A tyrosine on an exposed strand sits at the heart of this site on a bacterial NTF2 fold immunity protein domain-containing protein. The binder, a 70-residue miniprotein, starts with its first strand paired to that strand and its second helix beside an acidic patch. All structures and outcomes here are computed predictions, untested by experiment.

Target sequence: MNESIETVLNSFLMEMYKWEDNANKHIDAGTDIPNEILKQTLKEIYDKYLTDKPRKMGKLECMTVNYPPTFNPNNEKIVEIEEKGSSITVKSDVLYAGMEAQRLYKFKKQAGLWKLDNVKEFDSYDGKWYSIHI

Starting binder, the first lead: MNAIGRIEHDEANGRIRLVAQVDGEPYVVLDYRDQSIVVEDVPDEALDIVLQHTGLSSDEFAREARRRRR

Predicted complex (target, then binder):
């Protein structure tokens, strides 16, 4: 079944939210969680949703989480979808850590499925787009 | 030995900190307010987290510090 790009994005955001929220709860409690478990569950999300390419600065390589979580479908609203050839770009308005921002999610078609290739966030202070590393 | 870094956004105090948790113990290793790196008396694993985030973490901290300026 082909999912809409909105459904694909929202599912990714929810799974990343759950992953990051779980990690944050363990950190808050001061309990050890094996990095292997966190990495394996993250890899399962990446294998499902992301394009197959090296990501040296991503969460699989640099096991770092954000508080609050980087992604939360309840804090983002899709405002634009642009399809161009083999790519779809989804723009969202986001509220992150009390600050309004915009994000661009770029999807590429891989093996007949839309896969997330990169995420950028607009910094209104200097007017530039920066990578959110995944 | 497990080490995990967390970038903490404290909205109430306008602070962003990189915290390395090593075996359940938290170490603040970078604080954007004074842009300091704390490497004294921390485990080697916390140092590894700082090294992993040197370039990226610095850019993130600089961007967020600008966003929280009044």
């Amino acid at each position: 079944m082909n999912e809409s790009i909105e459904t694909v994005l929202n599912s990714f955001l929810m799974e990343m939210y759950k992953w990051e929220d779980n990690a944050n709860k363990h950190i808050d409690a001061g309990t050890d969680i094996p990095n292997e478990i966190l990495k394996q569950t993250l890899k399962e999300i990446y294998d499902k949703y992301l394009t197959d390419k090296p990501r040296k600065m991503g969460k699989l390589e640099c096991m770092t989480v954000n508080y609050p979580p980087t992604f939360n479908p309840n804090n983002e609203k899709i405002v634009e979808i642009e399809e161009k050839g083999s790519s779809i770009t989804v723009k969202s308005d986001v509220l992150y850590a009390g600050m309004e921002a915009q994000r661009l999610y770029k999807f590429k078609k891989q093996a007949g499925l839309w896969k997330l290739d990169n995420v950028k966030e607009f910094d209104s202070y200097d007017g530039k787009w920066y990578s959110i590393h995944i | 030995m497990n080490a995990i870094g967390r970038i903490e956004h404290d909205e109430a105090n306008g602070r962003i900190r990189l915290v390395a948790q090593v075996d359940g113990e938290p170490y603040v290793v970078l604080d954007y307010r004074d842009q300091s790196i704390v490497v004294e008396d921390v485990p080697d694993e916390a140092l590894d987290i700082v090294l992993q985030h040197t370039g990226l973490s610095s850019d993130e901290f600089a961007r967020e510090a600008r966003r929280r300026r009044r």

Round 1. The binder bearing leucine in place of Arg69 is predicted to stick to the target better than the starting design. On the second helix, the arginine only grazes target Tyr125, and leucine makes no lasting contact. The benefit may be indirect, as binder Arg70 gains a salt bridge to target Asp126. The change is kept.

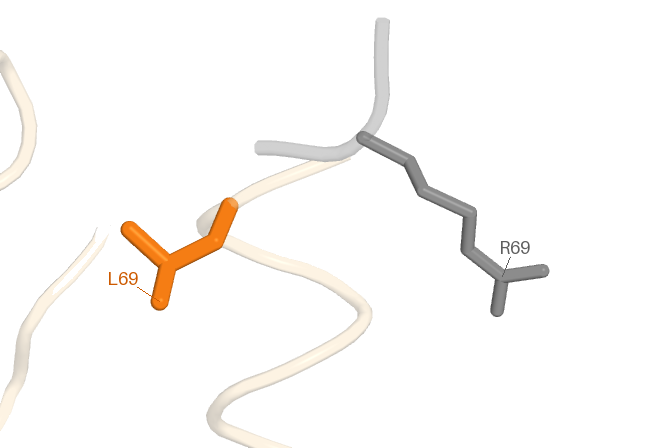
Leucine in place of Arg69, old binder overlaid on the new pose, with the old side chain gray, the new one orange and no target residue (blue elsewhere) in range. Throughout, dashed lines are the polar contacts of just the one model drawn; the text counts only contacts that most of the models share.

Round 2. Predicted binding after alanine in place of Gly5, proline in place of Glu11 and asparagine in place of His53: improved. Ala5 keeps the backbone pairing with target Val65, Pro11 adds target Met99 to its loop's contact with Ala97, and Asn53, on the first helix, settles against target Met63. Better packing is plausible, though no single change can be credited. All three carry forward.

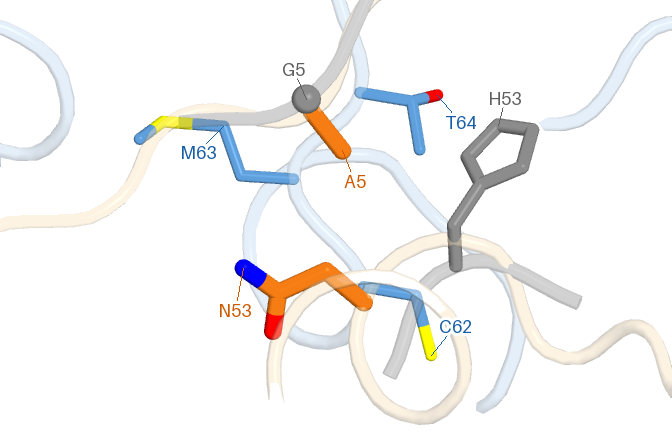
Asparagine in place of His53 and alanine in place of Gly5, with target Cys62, Met63 and Thr64.

Round 3. Alanine in place of Glu40 on the binder: modelled binding about flat against the current lead. Neither side chain at this loop position steadily touches the target. Glu40 stays.

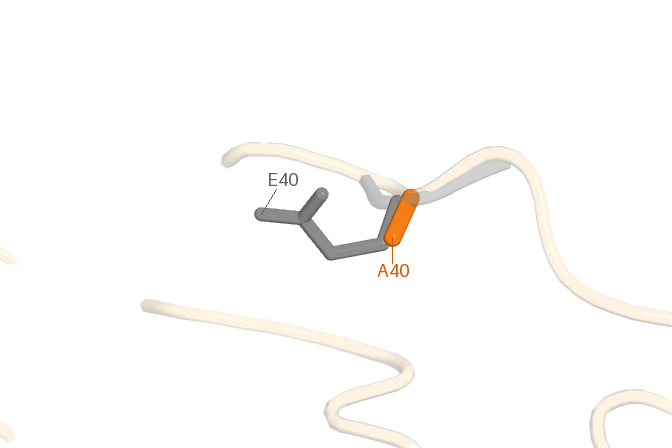
Alanine in place of Glu40, with no target residue in range.

Round 4. The binder bearing aspartate in place of Asn2, asparagine in place of Arg67 and lysine in place of Arg68 is predicted to stick far worse than the current lead. Position 2 loses hydrogen bonds to target Asp32 and Ile33, and its new charge may repel Asp32. Position 67 gives up its salt bridge to target Asp123 and its contact with Tyr130. Either site could be responsible, and the set is dropped.

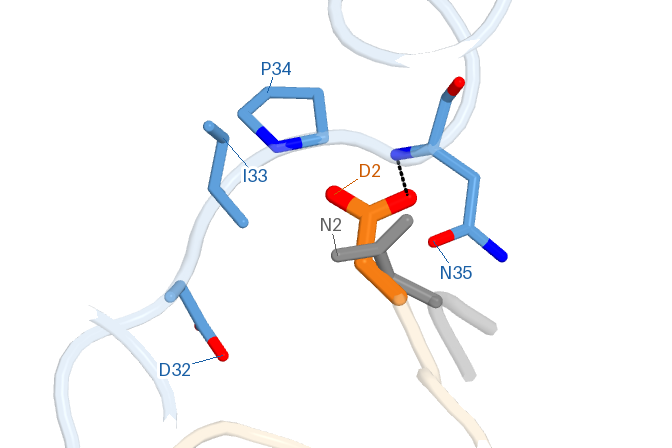
Aspartate in place of Asn2, with target Asp32, Ile33, Pro34 and Asn35.

Round 5. Computed binding after phenylalanine in place of Glu8: essentially unchanged. The ring, on the first strand, rests against target Tyr67, but binder Arg6 loses contact with that tyrosine, perhaps offsetting the gain. The current lead stands.

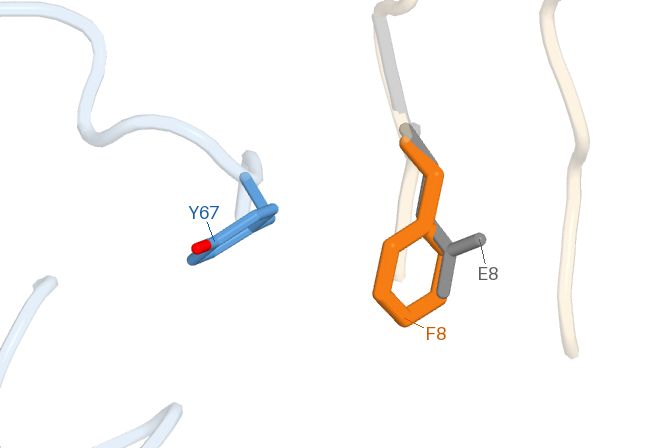
Phenylalanine in place of Glu8, with target Tyr67.

Round 6. Leucine in place of Asp23 on the binder: predicted binding down. This loop change removes a like charge near target Asp32, which ought to help, and leucine merely brushes that residue. The contacts do not explain the decline. Asp23 stays.

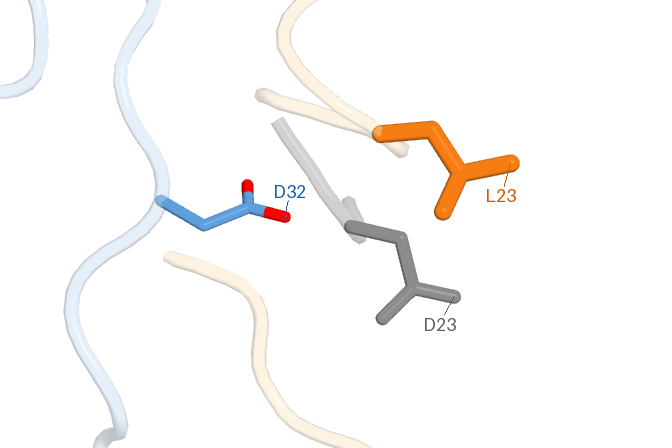
Leucine in place of Asp23, with target Asp32.

Round 7. The binder bearing valine in place of Glu8, aspartate in place of Gly14, serine in place of Gln21 and leucine in place of Ile37 is expected to stick better than the current lead. Valine, well suited to strands, lies against target Tyr67, while serine preserves the second strand's contact with target Ile27. Positions 14 and 37 are off the interface. The contributions cannot be separated, and all four are kept.

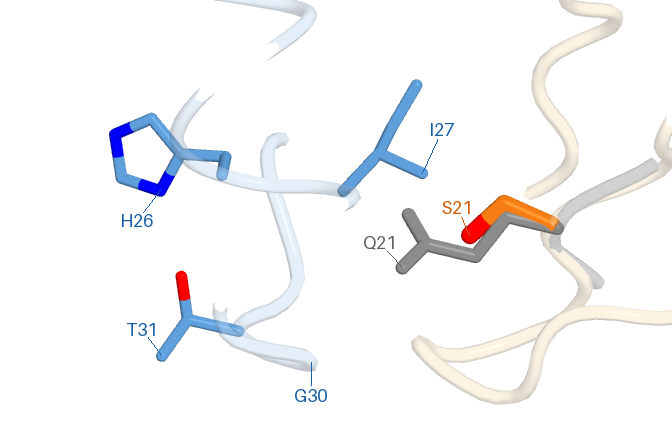
Serine in place of Gln21, with target His26, Ile27, Gly30 and Thr31.

Round 8. Modelled binding after alanine in place of Arg70: reduced. The binder's terminal residue still touches target Tyr125 but loses its salt bridges to Asp123 and Asp126, suggesting that charge pairing matters here. Arg70 stays.

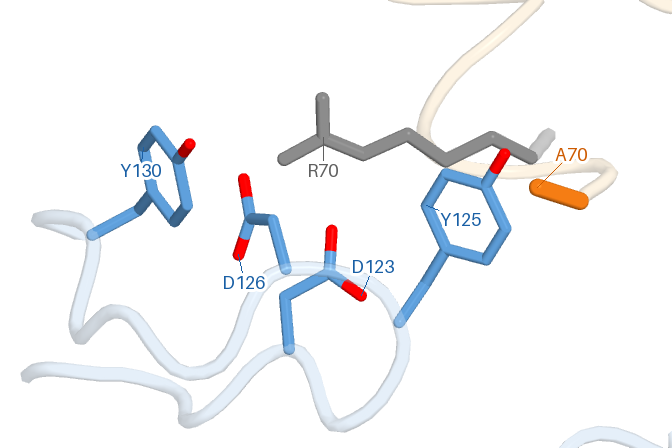
Alanine in place of Arg70, with target Asp123, Tyr125, Asp126 and Tyr130.

Round 9. Isoleucine in place of Val22, threonine in place of Pro26 and valine in place of Arg68 on the binder: computed binding about flat. None of the old residues steadily engages the target in this pose, and of the new ones only Thr26 skims target Ile27. The set is not adopted.

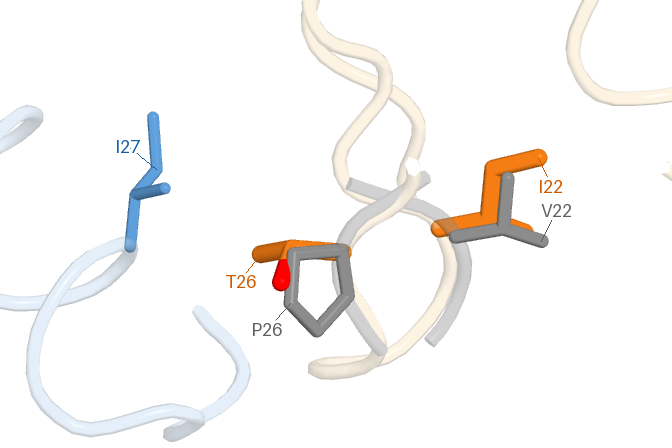
Threonine in place of Pro26 and isoleucine in place of Val22, with target Ile27.

Round 10. The binder bearing phenylalanine in place of His9, glutamate in place of Val19 and threonine in place of Ser36 is predicted to stick better than the current lead. Only position 9, on the first strand, meets the target. Phenylalanine forfeits a hydrogen bond to target Asn66 but retains the packing against Asn66 and Tyr96 and the backbone pairing with Tyr67. A less polar ring may suit this surface, though it is not tested alone. All three carry forward.

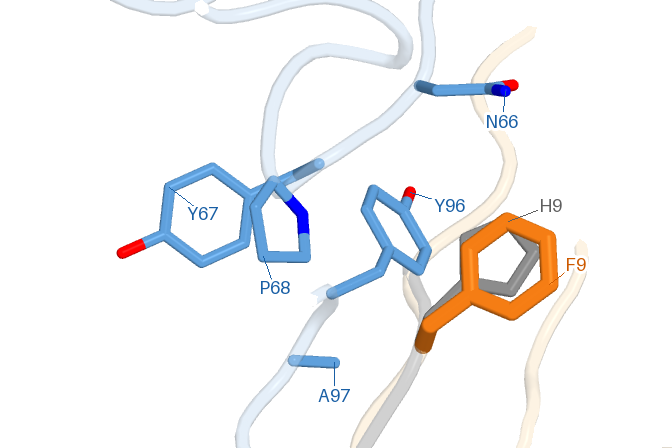
Phenylalanine in place of His9, with target Asn66, Tyr67 and Tyr96.

Round 11. Predicted binding after tyrosine in place of Pro11, histidine in place of Arg67 and leucine in place of Arg70: reduced. Tyrosine covers target Ala97 and Met99 as proline does. Histidine hydrogen-bonds to target Asp123, but the salt bridges to Glu121, Asp123 and Asp126 disappear, which is the likelier cause. The set is dropped.

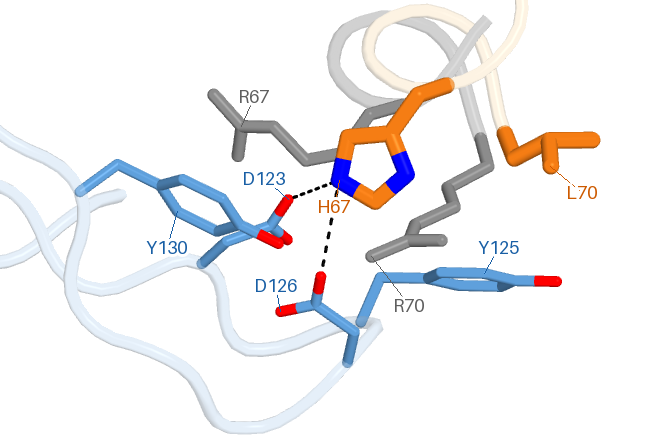
Histidine in place of Arg67 and leucine in place of Arg70, with target Asp123, Tyr125, Asp126 and Tyr130.

Round 12. Lysine in place of Arg67 on the binder: modelled binding about level with the current lead. The salt bridge to target Asp123 and the contact with Tyr130 go, yet lysine remains near Asp123 and Asp126, where looser electrostatic attraction may suffice. Arg67 stays.

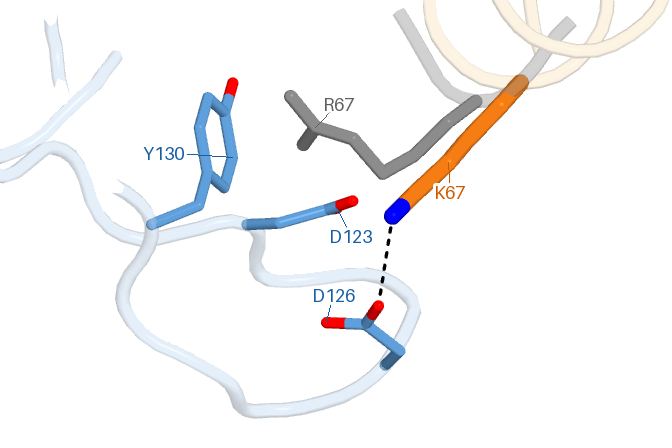
Lysine in place of Arg67, with target Asp123, Asp126 and Tyr130.

Round 13. The binder bearing leucine in place of Ile7, glutamate in place of Pro11 and tyrosine in place of Glu64 is expected to stick worse than the current lead. Leu7 stays paired by its backbone but shifts its packing from target Thr64 to Asn66. Glu11 adds a hydrogen bond to target Gly98, and Tyr64 makes no stable contact. Losing isoleucine's strand preference or proline's rigidity may outweigh the new bond. None is kept.

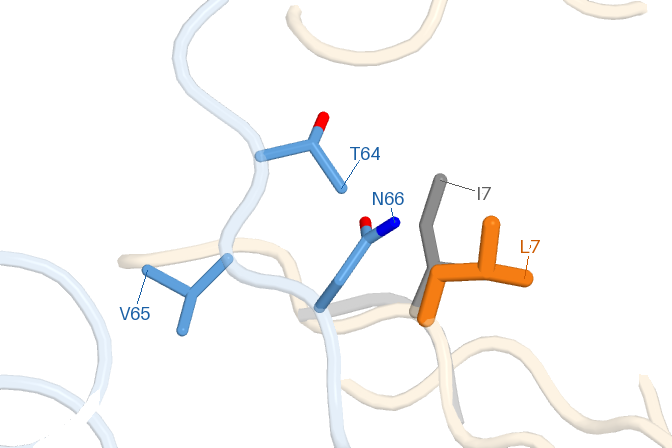
Leucine in place of Ile7, with target Thr64, Val65 and Asn66.

Round 14. Computed binding after histidine in place of Phe9, aspartate in place of both Arg33 and Glu60, and glutamate in place of Arg66: reduced. Histidine recovers its hydrogen bond to target Asn66, and the other positions lack lasting contacts, but binder Arg68 loses its salt bridge to target Glu121. The more polar ring or the added negative charge could be the cost. The current lead stands.

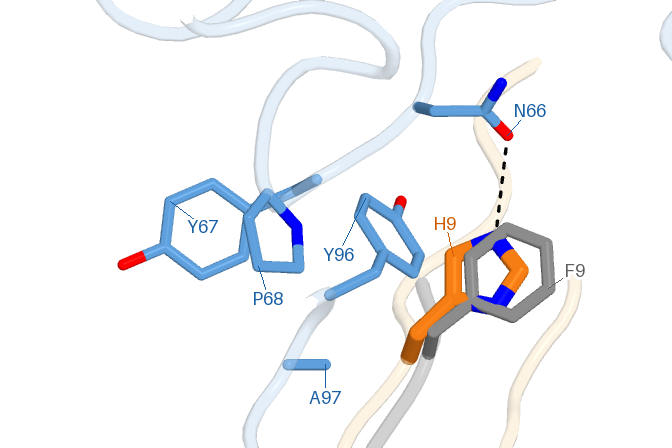
Histidine in place of Phe9, with target Asn66, Tyr67 and Tyr96.

Round 15. Methionine in place of Arg67 on the binder: predicted binding down. Like lysine, methionine loses the bridge to target Asp123 and the packing against Tyr130. Since lysine is tolerated, positive charge appears to be what this position needs. Arg67 stays.

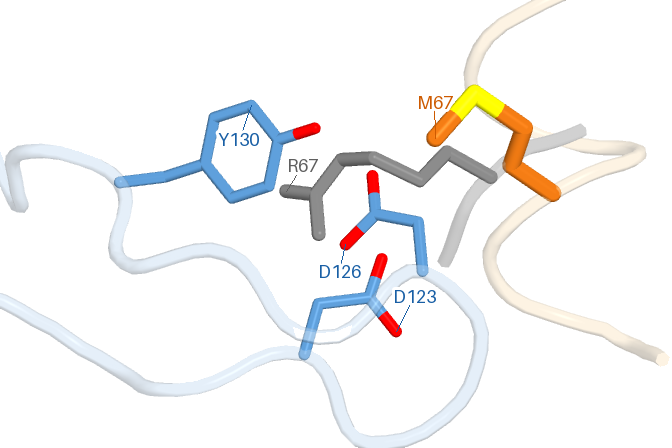
Methionine in place of Arg67, with target Asp123, Asp126 and Tyr130.

Round 16. The binder bearing tyrosine in place of both Asn2 and Ile7, lysine in place of Asp23 and phenylalanine in place of Arg70 is predicted to stick worse than the current lead. Tyr2 lacks the hydrogen bonds to target Asp32 and Ile33, Tyr7 leaves target Thr64, and Phe70 cannot form salt bridges. Lys23 hardly reaches target Asp32. Any of these losses may contribute, and the set is dropped.

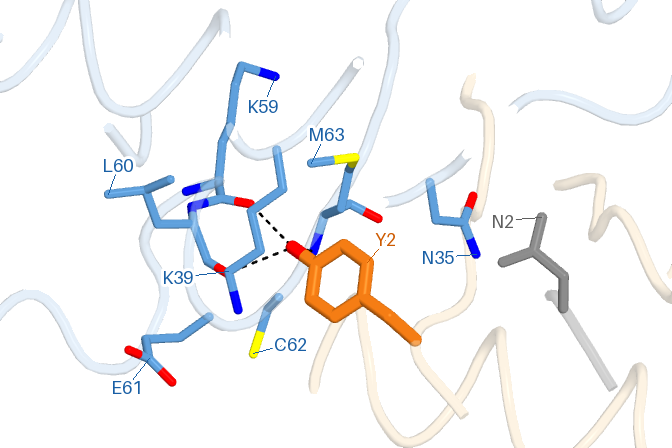
Tyrosine in place of Asn2, old binder overlaid on the new pose, with target Asn35, Lys39 and Lys59 through Met63.

Round 17. Modelled binding after glycine in place of Ala5, glutamate in place of Pro11, aspartate in place of Ser21 and phenylalanine in place of Asn53: sharply reduced. Asp21 trades contact with target Ile27 for a like charge near Asp32. Phe53 keeps a backbone hydrogen bond but no longer nestles against target Cys62 and Met63. Positions 5 and 11 hold their contacts, though both may become more flexible. The causes cannot be separated, and none of the changes is kept.

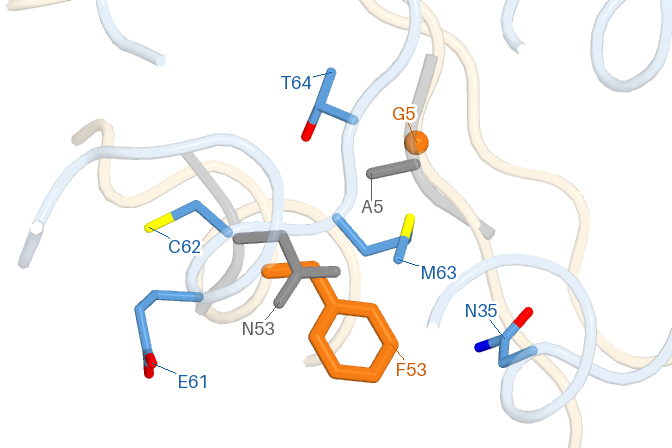
Phenylalanine in place of Asn53 and glycine in place of Ala5, with target Asn35 and Glu61 through Thr64.

Round 18. Phenylalanine in place of Val8 on the binder: computed binding about flat. Both side chains lean on target Tyr67, so the extra bulk seems to add nothing. Val8 stays.

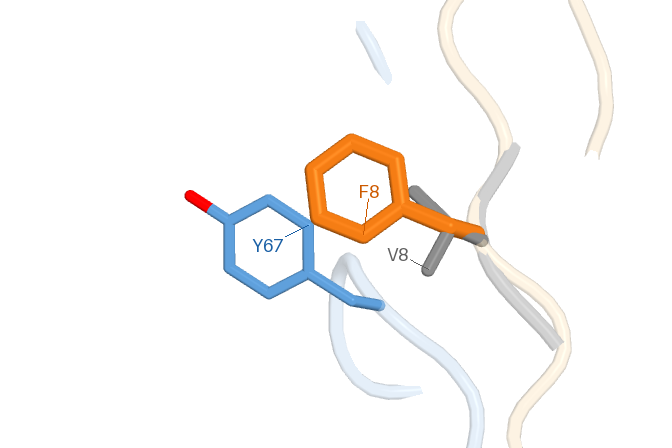
Phenylalanine in place of Val8, with target Tyr67.

The best design emerges in round 10 and includes the changes from rounds 1, 2 and 7. It is predicted to bind far better than the start, with a confidently modelled interface.

Final binder: MNAIARIVFDPANDRIRLEASVDGEPYVVLDYRDQTLVVEDVPDEALDIVLQNTGLSSDEFAREARRRLR

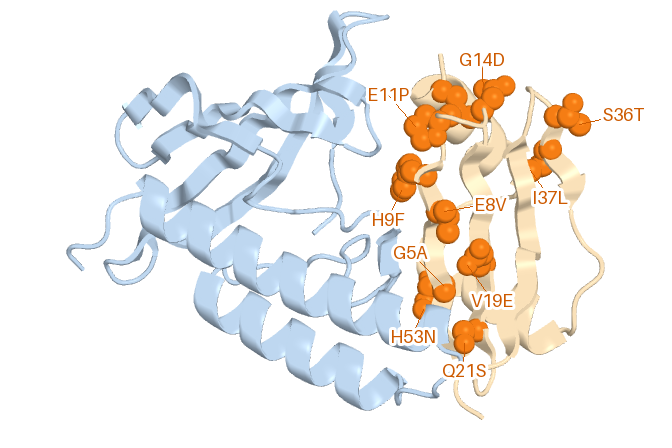
The final complex, target pale blue and binder pale orange, with side chains that differ from the start as orange spheres.

The predictions favor a binder whose first strand pairs with target Val65 and Tyr67 through the backbone of positions 5, 7 and 9. This stretch is mostly nonpolar: Ile4 meets target Leu38, Ile7 target Thr64, Phe9 target Asn66 and Tyr96, and Pro11 target Ala97 and Met99. Position 8 accepts valine or phenylalanine. Polar support comes from Asn2, bonded to the target's Asp32 loop, and Arg6, paired with target Asp28. Compact Ser21 and Asn53 fit against target Ile27 and Met63 respectively, although most of these preferences rest on grouped changes.

At the binder's far end, the predictions favor positive charge facing target Asp123 and Asp126, with arginine or lysine at 67 and arginine at 70. They disfavor neutral residues at either position and, for unclear reasons, leucine at 23. Less certainly, they argue against acidic side chains at 2 and 21, near target Asp32, and bulky aromatic rings at 2, 7 and 53.